# Mutations in a nanobody designed against a DUF4783 protein

The target was a DUF4783 domain-containing protein from unclassified Bacteroidota.

Target sequence: MPYINRNIQIITNKGILRIVVLMFFSTLLFNNNMQGQSINEIKTQCIKALQTNNIDNFVSTFSNPIEIALPEKENSYSKIQAQEVMRKFLKENKTKSFKVKQSGKSTGGSEFVIAILKTESNIEYQLYLLITNSDNKANLHLVEFELNDE

Starting nanobody sequence: DVQLVESGGGLVHPGGSLRLSCAASGRTSSLKTMGWFRQAPGKDREFVAAIQLKEGGTYYADSVQGRFTISRDNDKNSVYLQMNSLKPEDTAVYYCAAGRFRYRVNFPEVYNYWGRGTQVTVSS

This is the structural model for those sequences.
Amino acid sequence: MPYINRNIQIITNKGILRIVVLMFFSTLLFNNNMQGQSINEIKTQCIKALQTNNIDNFVSTFSNPIEIALPEKENSYSKIQAQEVMRKFLKENKTKSFKVKQSGKSTGGSEFVIAILKTESNIEYQLYLLITNSDNKANLHLVEFELNDE
Amino acid sequence: DVQLVESGGGLVHPGGSLRLSCAASGRTSSLKTMGWFRQAPGKDREFVAAIQLKEGGTYYADSVQGRFTISRDNDKNSVYLQMNSLKPEDTAVYYCAAGRFRYRVNFPEVYNYWGRGTQVTVSS
Repeated sequence: MPYINRNIQIITNKGILRIVVLMFFSTLLFNNNMQGQSINEIKTQCIKALQTNNIDNFVSTFSNPIEIALPEKENSYSKIQAQEVMRKFLKENKTKSFKVKQSGKSTGGSEFVIAILKTESNIEYQLYLLITNSDNKANLHLVEFELNDE
Repeated sequence: DVQLVESGGGLVHPGGSLRLSCAASGRTSSLKTMGWFRQAPGKDREFVAAIQLKEGGTYYADSVQGRFTISRDNDKNSVYLQMNSLKPEDTAVYYCAAGRFRYRVNFPEVYNYWGRGTQVTVSS
């Protein structure tokens, strides 16, 4: 078969073998050095996304699955379902002001953010975000909005 | 703007019972969860029990499961901790806590308001 001879010649050629080894080594280096965003990067991204009404940048942080709790609705959603739910909620609840009240480590190595979000319609929410590492990648694992009314 | 007042602490023999009460006053309409934490001398504050005020879900630390019962008064902003089969290791200051989140109720960061505490002593 011509393919076997050409493939063997390509594989055993010193120059081609070096190219294949370099590509394999580069792939291993990329795999070994390719990491998802850190907890701090995801935390900062979530905060900035909510502050600037960048819905896409917020929902891109979601784990699969993710826990969503809204004032009248809660569920464990797939990432795609959660993005649809949160896009609707955030389109109806655009941020006017956002104030981080507290952030820190939770038990088990996760990190949390507690914030007050006031909407353009003057509805005020207390917000809890939980960011966790899973498989070398940090994601938003739980988001809870609760009415902060009086 | 929310005040929590604990009562019902005291001295009891092992195997005895106590009932703690926590009255919440002020701007309570936004509260979602109330619970109890405890702190023994030289130890970190630890979760004991919590109740979701609307949904009614109850949560307990493993060390008190089956012995303690958290409940609420439907007509008042009060929660109760019935503590049965008390042991010397239950000796601690018990703190009432209230928060505006429904999730992660065993973590102290979700509680916005804390009482001053009531002492429970179980003496052998």

All structures and binding outcomes described here came from computational prediction rather than experiment.

## p.Ser30Pro/p.Phe101Ile

The variant p.Ser30Pro/p.Phe101Ile (numbered sequentially along the chain) was predicted to bind far worse than the starting nanobody, which remained the reference. In CDR3, Phe101 had rested against target Ile114, Gln126, Leu127, Tyr128 and Glu144, whereas Ser30 in CDR1 only grazed the target. The variant could not be placed reliably. Isoleucine may have covered that broad patch less well than a flat ring, although proline could also have distorted CDR1.

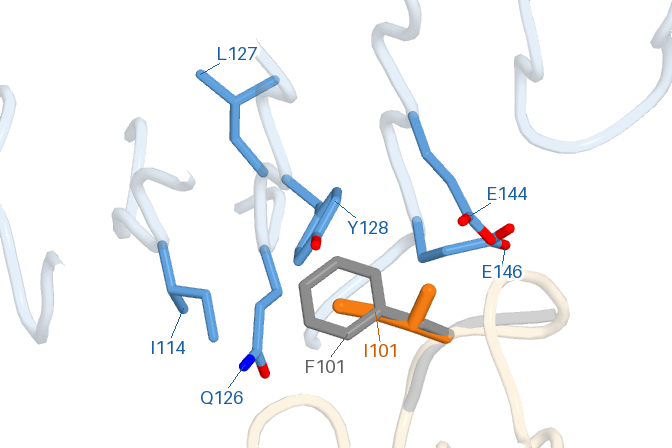
The p.Phe101Ile mutation is overlaid on the reference pose near target Ile114, Gln126 and Tyr128, with the old side chain gray, the new one orange and target residues blue. In every panel, a dashed line is a polar contact in that particular model; the text goes by what most predictions agree on, which may be fewer bonds.

## p.Lys54Gly/p.Tyr103Leu

Predicted affinity was higher with p.Lys54Gly/p.Tyr103Leu, which became the reference. Leu103 gave up the tyrosine's hydrogen bond to target Glu74 but kept its packing against Ala69, Glu74 and Glu144 and its backbone hydrogen bond to Glu144. It also reached target Leu142, a natural partner for an aliphatic side chain, while binder Glu109 gained packing against target Tyr128. Position 54 in CDR2 made no lasting contact with either side chain, but an indirect contribution from glycine could not be excluded.

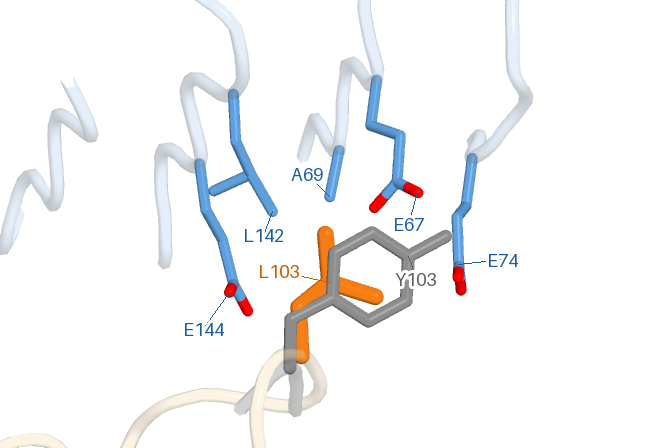
The p.Tyr103Leu mutation is shown with target Ala69, Glu74, Leu142 and Glu144.

## p.Arg100Asp/p.Leu103Ala

Combining p.Arg100Asp/p.Leu103Ala brought a large predicted loss. Arg100 had contacted target Gln126, hydrogen-bonded to Asn148 and formed a salt bridge with Glu150. In a shifted pose, Asp100 paired with target Lys101 instead. Ala103 no longer reached target Ala69, Glu74 or Leu142, and binder Phe101 lost target Ile114 and Leu127. The new contacts apparently could not make up for reversed charge beside an acidic loop and thinner packing.

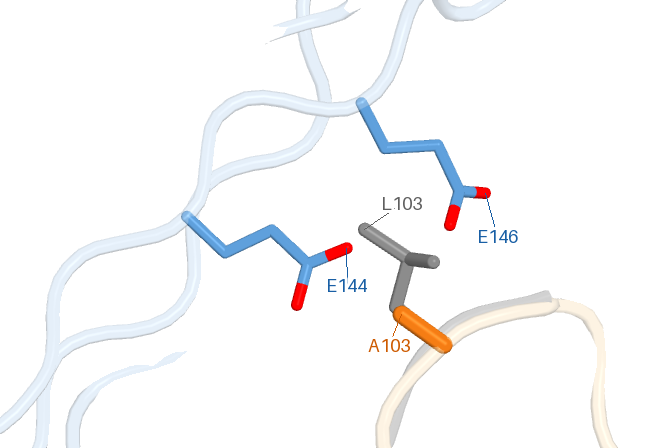
The p.Leu103Ala mutation appears beside target Glu144 and Glu146, with the reference overlaid on the variant's pose.

## p.Arg100Tyr/p.Arg104Gly

The pair p.Arg100Tyr/p.Arg104Gly was predicted to destabilize the complex greatly. The nanobody adopted a different pose, with Tyr100 against target Phe112 and Ile114. Arg104 had hydrogen-bonded to target Ser106 and Tyr128 and lain against Tyr128, Leu130 and Leu142, whereas glycine only brushed Glu67 and Leu142. Removing two long, positive side chains probably weakened the match to this acidic surface.

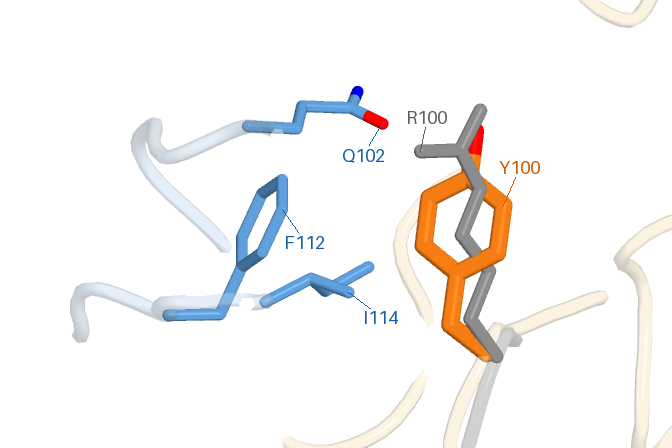
The p.Arg100Tyr mutation appears near target Gln102, Phe112 and Ile114, with the reference overlaid on the variant's pose.

## p.Arg27Tyr/p.Glu109Ile

Predicted affinity was much lower for p.Arg27Tyr/p.Glu109Ile, and no dependable pose emerged. Arg27 had made only glancing contact with target Asp149. Glu109 had been more engaged, hydrogen-bonding to target Ser106 and Tyr128 and packing against Phe112 and Tyr128. An isoleucine side chain cannot accept hydrogen bonds from those hydroxyls, a possible cost that was not separated from the effect of Tyr27.

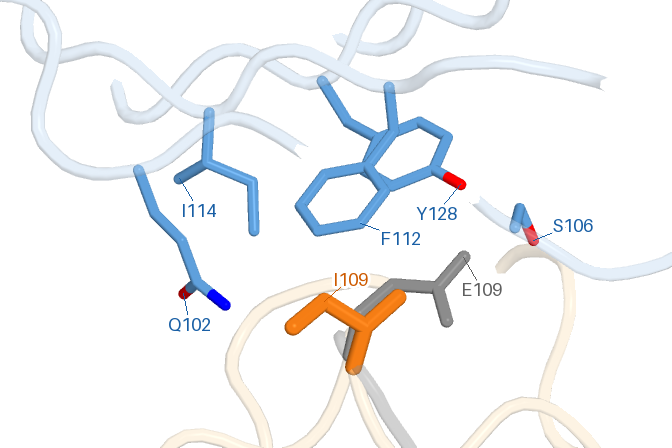
The p.Glu109Ile mutation is overlaid on the reference pose near target Ser106, Phe112 and Tyr128.

## p.Leu103Tyr/p.Glu109Val

The variant p.Leu103Tyr/p.Glu109Val was predicted to be strongly deleterious, and its placement was uncertain. It removed the leucine that touched target Leu142 and the carboxylate that engaged target Ser106 and Tyr128. Since the starting complex had accommodated Tyr103, suspicion fell more on the short, nonpolar Val109, or on the combination.

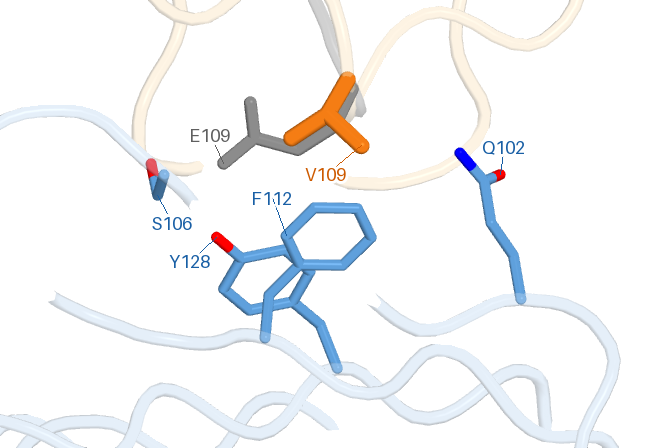
Target Ser106, Phe112 and Tyr128 are drawn around p.Glu109Val in the reference pose.

## p.Arg102Asn/p.Glu109Tyr

A large predicted loss followed p.Arg102Asn/p.Glu109Tyr, with no reliable model of the complex. Arg102 had formed salt bridges with target Glu74 and Glu146 and hydrogen-bonded to the backbone of Leu70. Short, neutral asparagine was unlikely to span those partners, and a bulky tyrosine may have fitted poorly in place of binder Glu109.

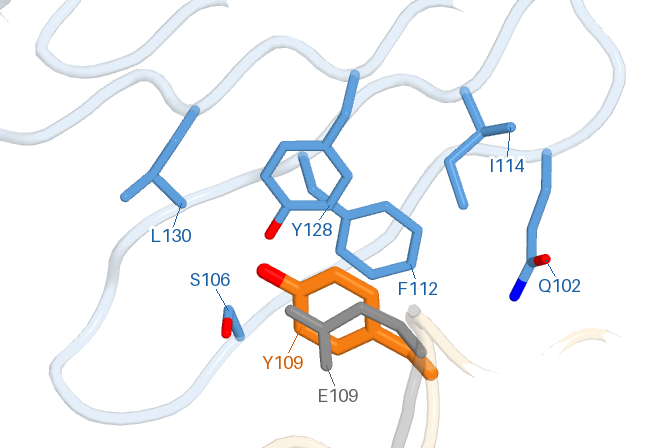
The p.Glu109Tyr mutation is set in the reference pose beside target Ser106, Phe112 and Tyr128.

## p.Leu103Tyr/p.Arg104Asp

With p.Leu103Tyr/p.Arg104Asp, the nanobody was predicted to bind much worse. Both replaced residues had touched target Leu142, and Arg104 had also reached Ser106, Tyr128 and Leu130. Aspartate shortened that reach and added negative charge near an acidic surface. Either change may have mattered in this background, but there was no trustworthy pose to examine.

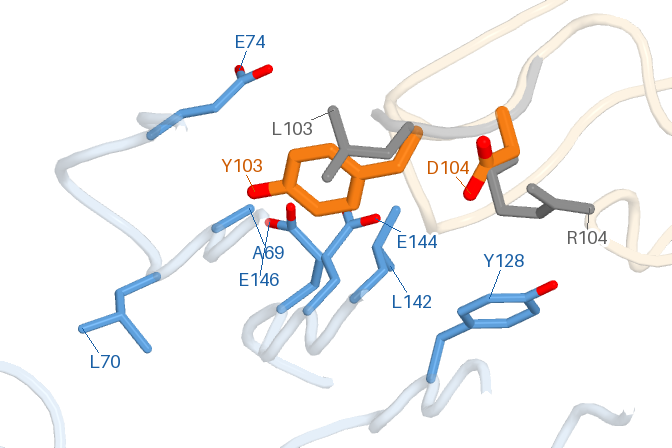
The p.Leu103Tyr/p.Arg104Asp pair is overlaid on the reference pose near target Glu74, Tyr128, Leu142 and Glu144.

## p.Ser30Tyr/p.Arg104Tyr

Introducing p.Ser30Tyr/p.Arg104Tyr was predicted to destabilize the complex severely and left its geometry unresolved. Ser30 had only skimmed target Asp149, while Arg104 had combined hydrogen bonding with packing across the target's strands. Rigid, neutral rings may have suited one or both sites poorly.

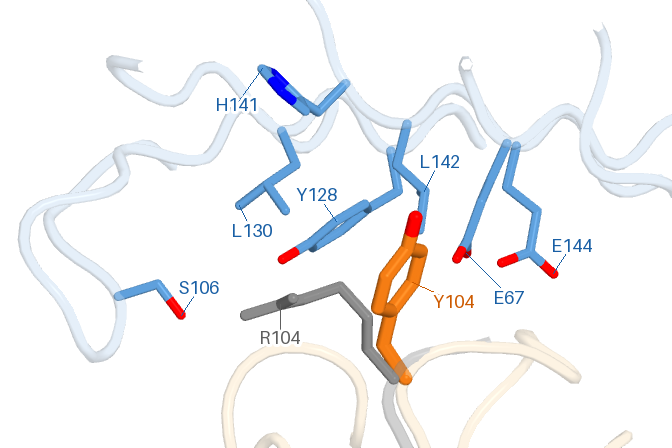
Target Ser106, Tyr128, Leu130 and Leu142 are drawn around p.Arg104Tyr in the reference pose.

## p.Arg27Tyr/p.Arg100Asp

The variant p.Arg27Tyr/p.Arg100Asp had far lower predicted affinity and no well-defined pose. Both arginines had faced the target's acidic C-terminus, Arg27 loosely at Asp149 and Arg100 through a salt bridge to Glu150. Lost attraction and added repulsion offered a plausible explanation, consistent with the earlier Asp100 variant.

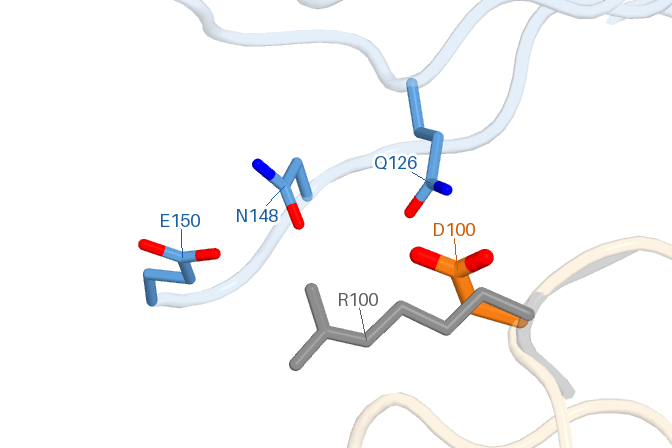
The p.Arg100Asp mutation is set in the reference pose beside target Gln126, Asn148 and Glu150.

## p.Leu103Lys/p.Val110Phe

The combination p.Leu103Lys/p.Val110Phe was predicted to be highly deleterious and could not be positioned with confidence. Lysine put a charge where leucine had met target Ala69 and Leu142, and phenylalanine added bulk where valine had rested on target Tyr128. A polarity mismatch, crowding or both may have outweighed any attraction to nearby target glutamates.

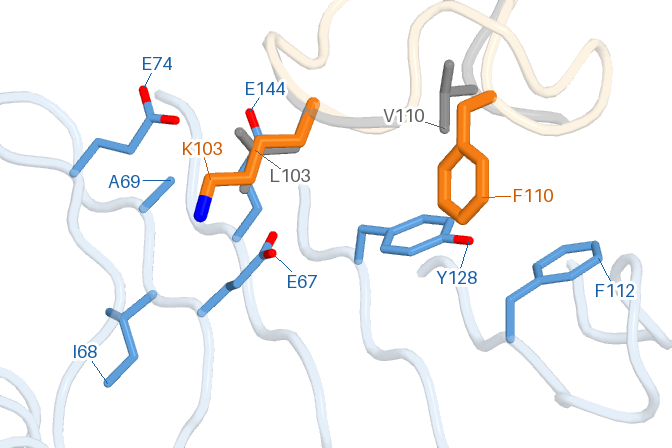
The p.Leu103Lys/p.Val110Phe pair is overlaid on the reference pose near target Ala69, Glu74, Tyr128 and Glu144.

## p.Lys32Arg/p.Gln52Arg

The variant p.Lys32Arg/p.Gln52Arg gave a predicted gain and became the reference, carrying Gly54 and Leu103 forward. In CDR1, Arg32 preserved the lysine's packing against target Glu146 and added a salt bridge to it. In CDR2, Gln52 had lacked a persistent contact, whereas Arg52 formed a salt bridge with target Glu74. Arginine's reach and broad guanidinium group probably suited these carboxylates, though neither mutation was tested alone.

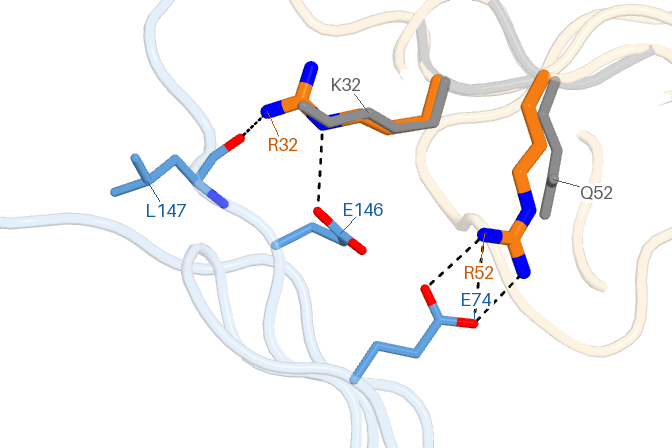
The p.Lys32Arg/p.Gln52Arg pair is shown with target Glu74, Glu146 and Leu147.

## p.Ser30Ile/p.Glu109Pro

Against the new reference, p.Ser30Ile/p.Glu109Pro was predicted to bind far worse. Ser30 had by then formed hydrogen bonds to the side chain and backbone of target Asp149, which nonpolar Ile30 scarcely touched. Pro109 retained packing against target Phe112 but lost the hydrogen bonds to Ser106 and Tyr128. Nearby, binder Phe107 moved from target Thr107 to Ser106 and Phe112. Either set of lost hydrogen bonds could have contributed.

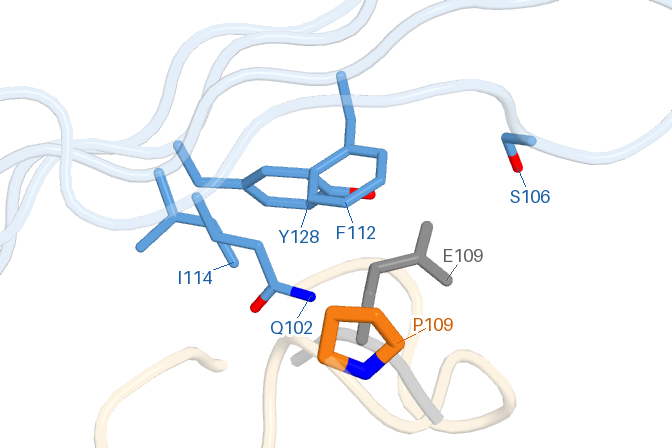
The p.Glu109Pro mutation is shown with target Ser106, Phe112 and Tyr128.

## p.Arg104Asp/p.Glu109Pro

The pair p.Arg104Asp/p.Glu109Pro was predicted to be roughly neutral and was not retained. Asp104 kept a hydrogen bond and packing with target Tyr128 but lost Ser106, Leu130 and Leu142. Binder Pro109 and Phe107 behaved as in the preceding variant, and in both, Phe101 gained contact with target Glu146.

The contacts did not explain this tolerance, but neither Arg104 nor Glu109 was indispensable here. The preceding loss may therefore have owed more to Ile30, unless Asp104 compensated for proline. The salt bridges from binder Arg32 and Arg52 may also have cushioned changes at positions 104 and 109, which had earlier accompanied large predicted losses.

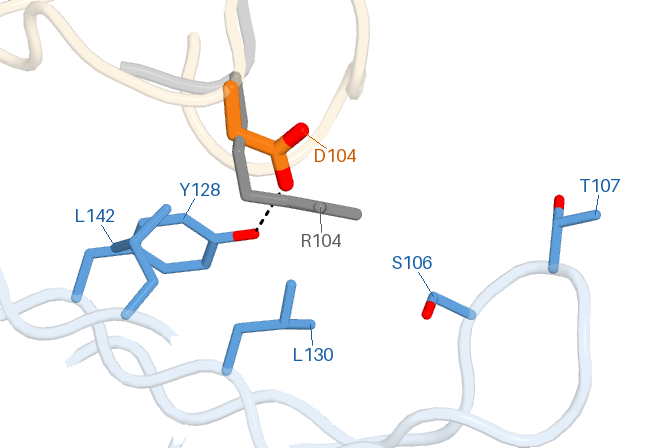
The p.Arg104Asp mutation is shown with target Ser106, Tyr128, Leu130 and Leu142.

## p.Ser30Arg/p.Val110Lys

The variant p.Ser30Arg/p.Val110Lys was predicted to stabilize the complex and became the reference. Arg30 exchanged serine's hydrogen bonds for a salt bridge with target Asp149 and packed against Leu147 and Asp149. Lys110 maintained valine's contact with target Tyr128 while forming a salt bridge with Glu144. Both side chains thus combined packing with charge pairing, a likely source of the gain, although their shares were unknown.

Elsewhere, binder Arg104 traded its hydrogen bonds to target Ser106 and Tyr128 for a salt bridge with Glu67. Binder Phe101 and Phe107 gained contacts with target Glu146 and Leu130, respectively, while Arg100 lost its packing against target Gln126.

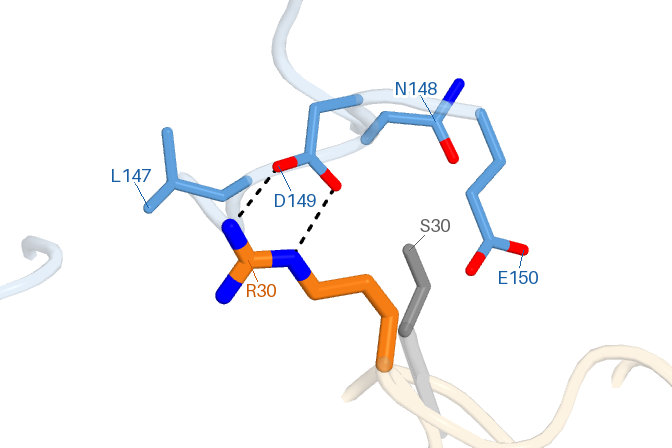
The p.Ser30Arg mutation is shown with target Leu147, Asn148, Asp149 and Glu150.

## p.Ser30Arg/p.Lys32Arg/p.Gln52Arg/p.Lys54Gly/p.Tyr103Leu/p.Val110Lys

The best design carried these six mutations and was predicted to bind far better than the starting nanobody, with a confidently modelled interface.

Final sequence: DVQLVESGGGLVHPGGSLRLSCAASGRTSRLRTMGWFRQAPGKDREFVAAIRLGEGGTYYADSVQGRFTISRDNDKNSVYLQMNSLKPEDTAVYYCAAGRFRLRVNFPEKYNYWGRGTQVTVSS

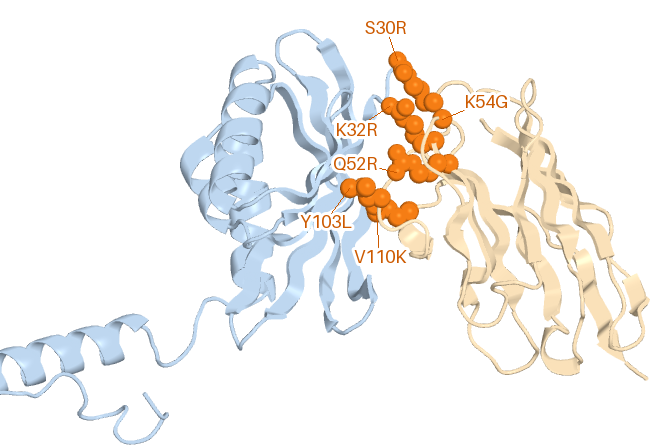
The whole final complex is shown with the target pale blue, the binder pale orange and the side chains that differ from the start as orange spheres.

Against this target, the predictions favored a CDR3 that packed onto the strands, surrounded by long, positive side chains. The central binder residues were aromatic Phe101 over target Ile114 and Tyr128, Arg102 between target Glu74 and Glu146, and aliphatic Leu103 beside target Ala69 and Leu142, with binder Phe107 adding packing nearby. Around them, binder Arg30, Arg52, Arg100 and Lys110 paired with target Asp149, Glu74, Glu150 and Glu144, respectively. Arg32 had bridged to target Glu146 when introduced, though that contact was not evident in the final interface. Binder Arg104 and Glu109 supplied further polar contacts but could be replaced together in one background.

The predictions disfavored variants that shrank the side chains at binder positions 101 to 103, removed the positive charge at 100, put proline, isoleucine or tyrosine at 30, or combined Lys103 with Phe110. Isoleucine, valine or tyrosine at 109 and glycine or tyrosine at 104 also appeared only in variants with large predicted losses. Because every variant carried two mutations, these preferences at individual positions remained inferences.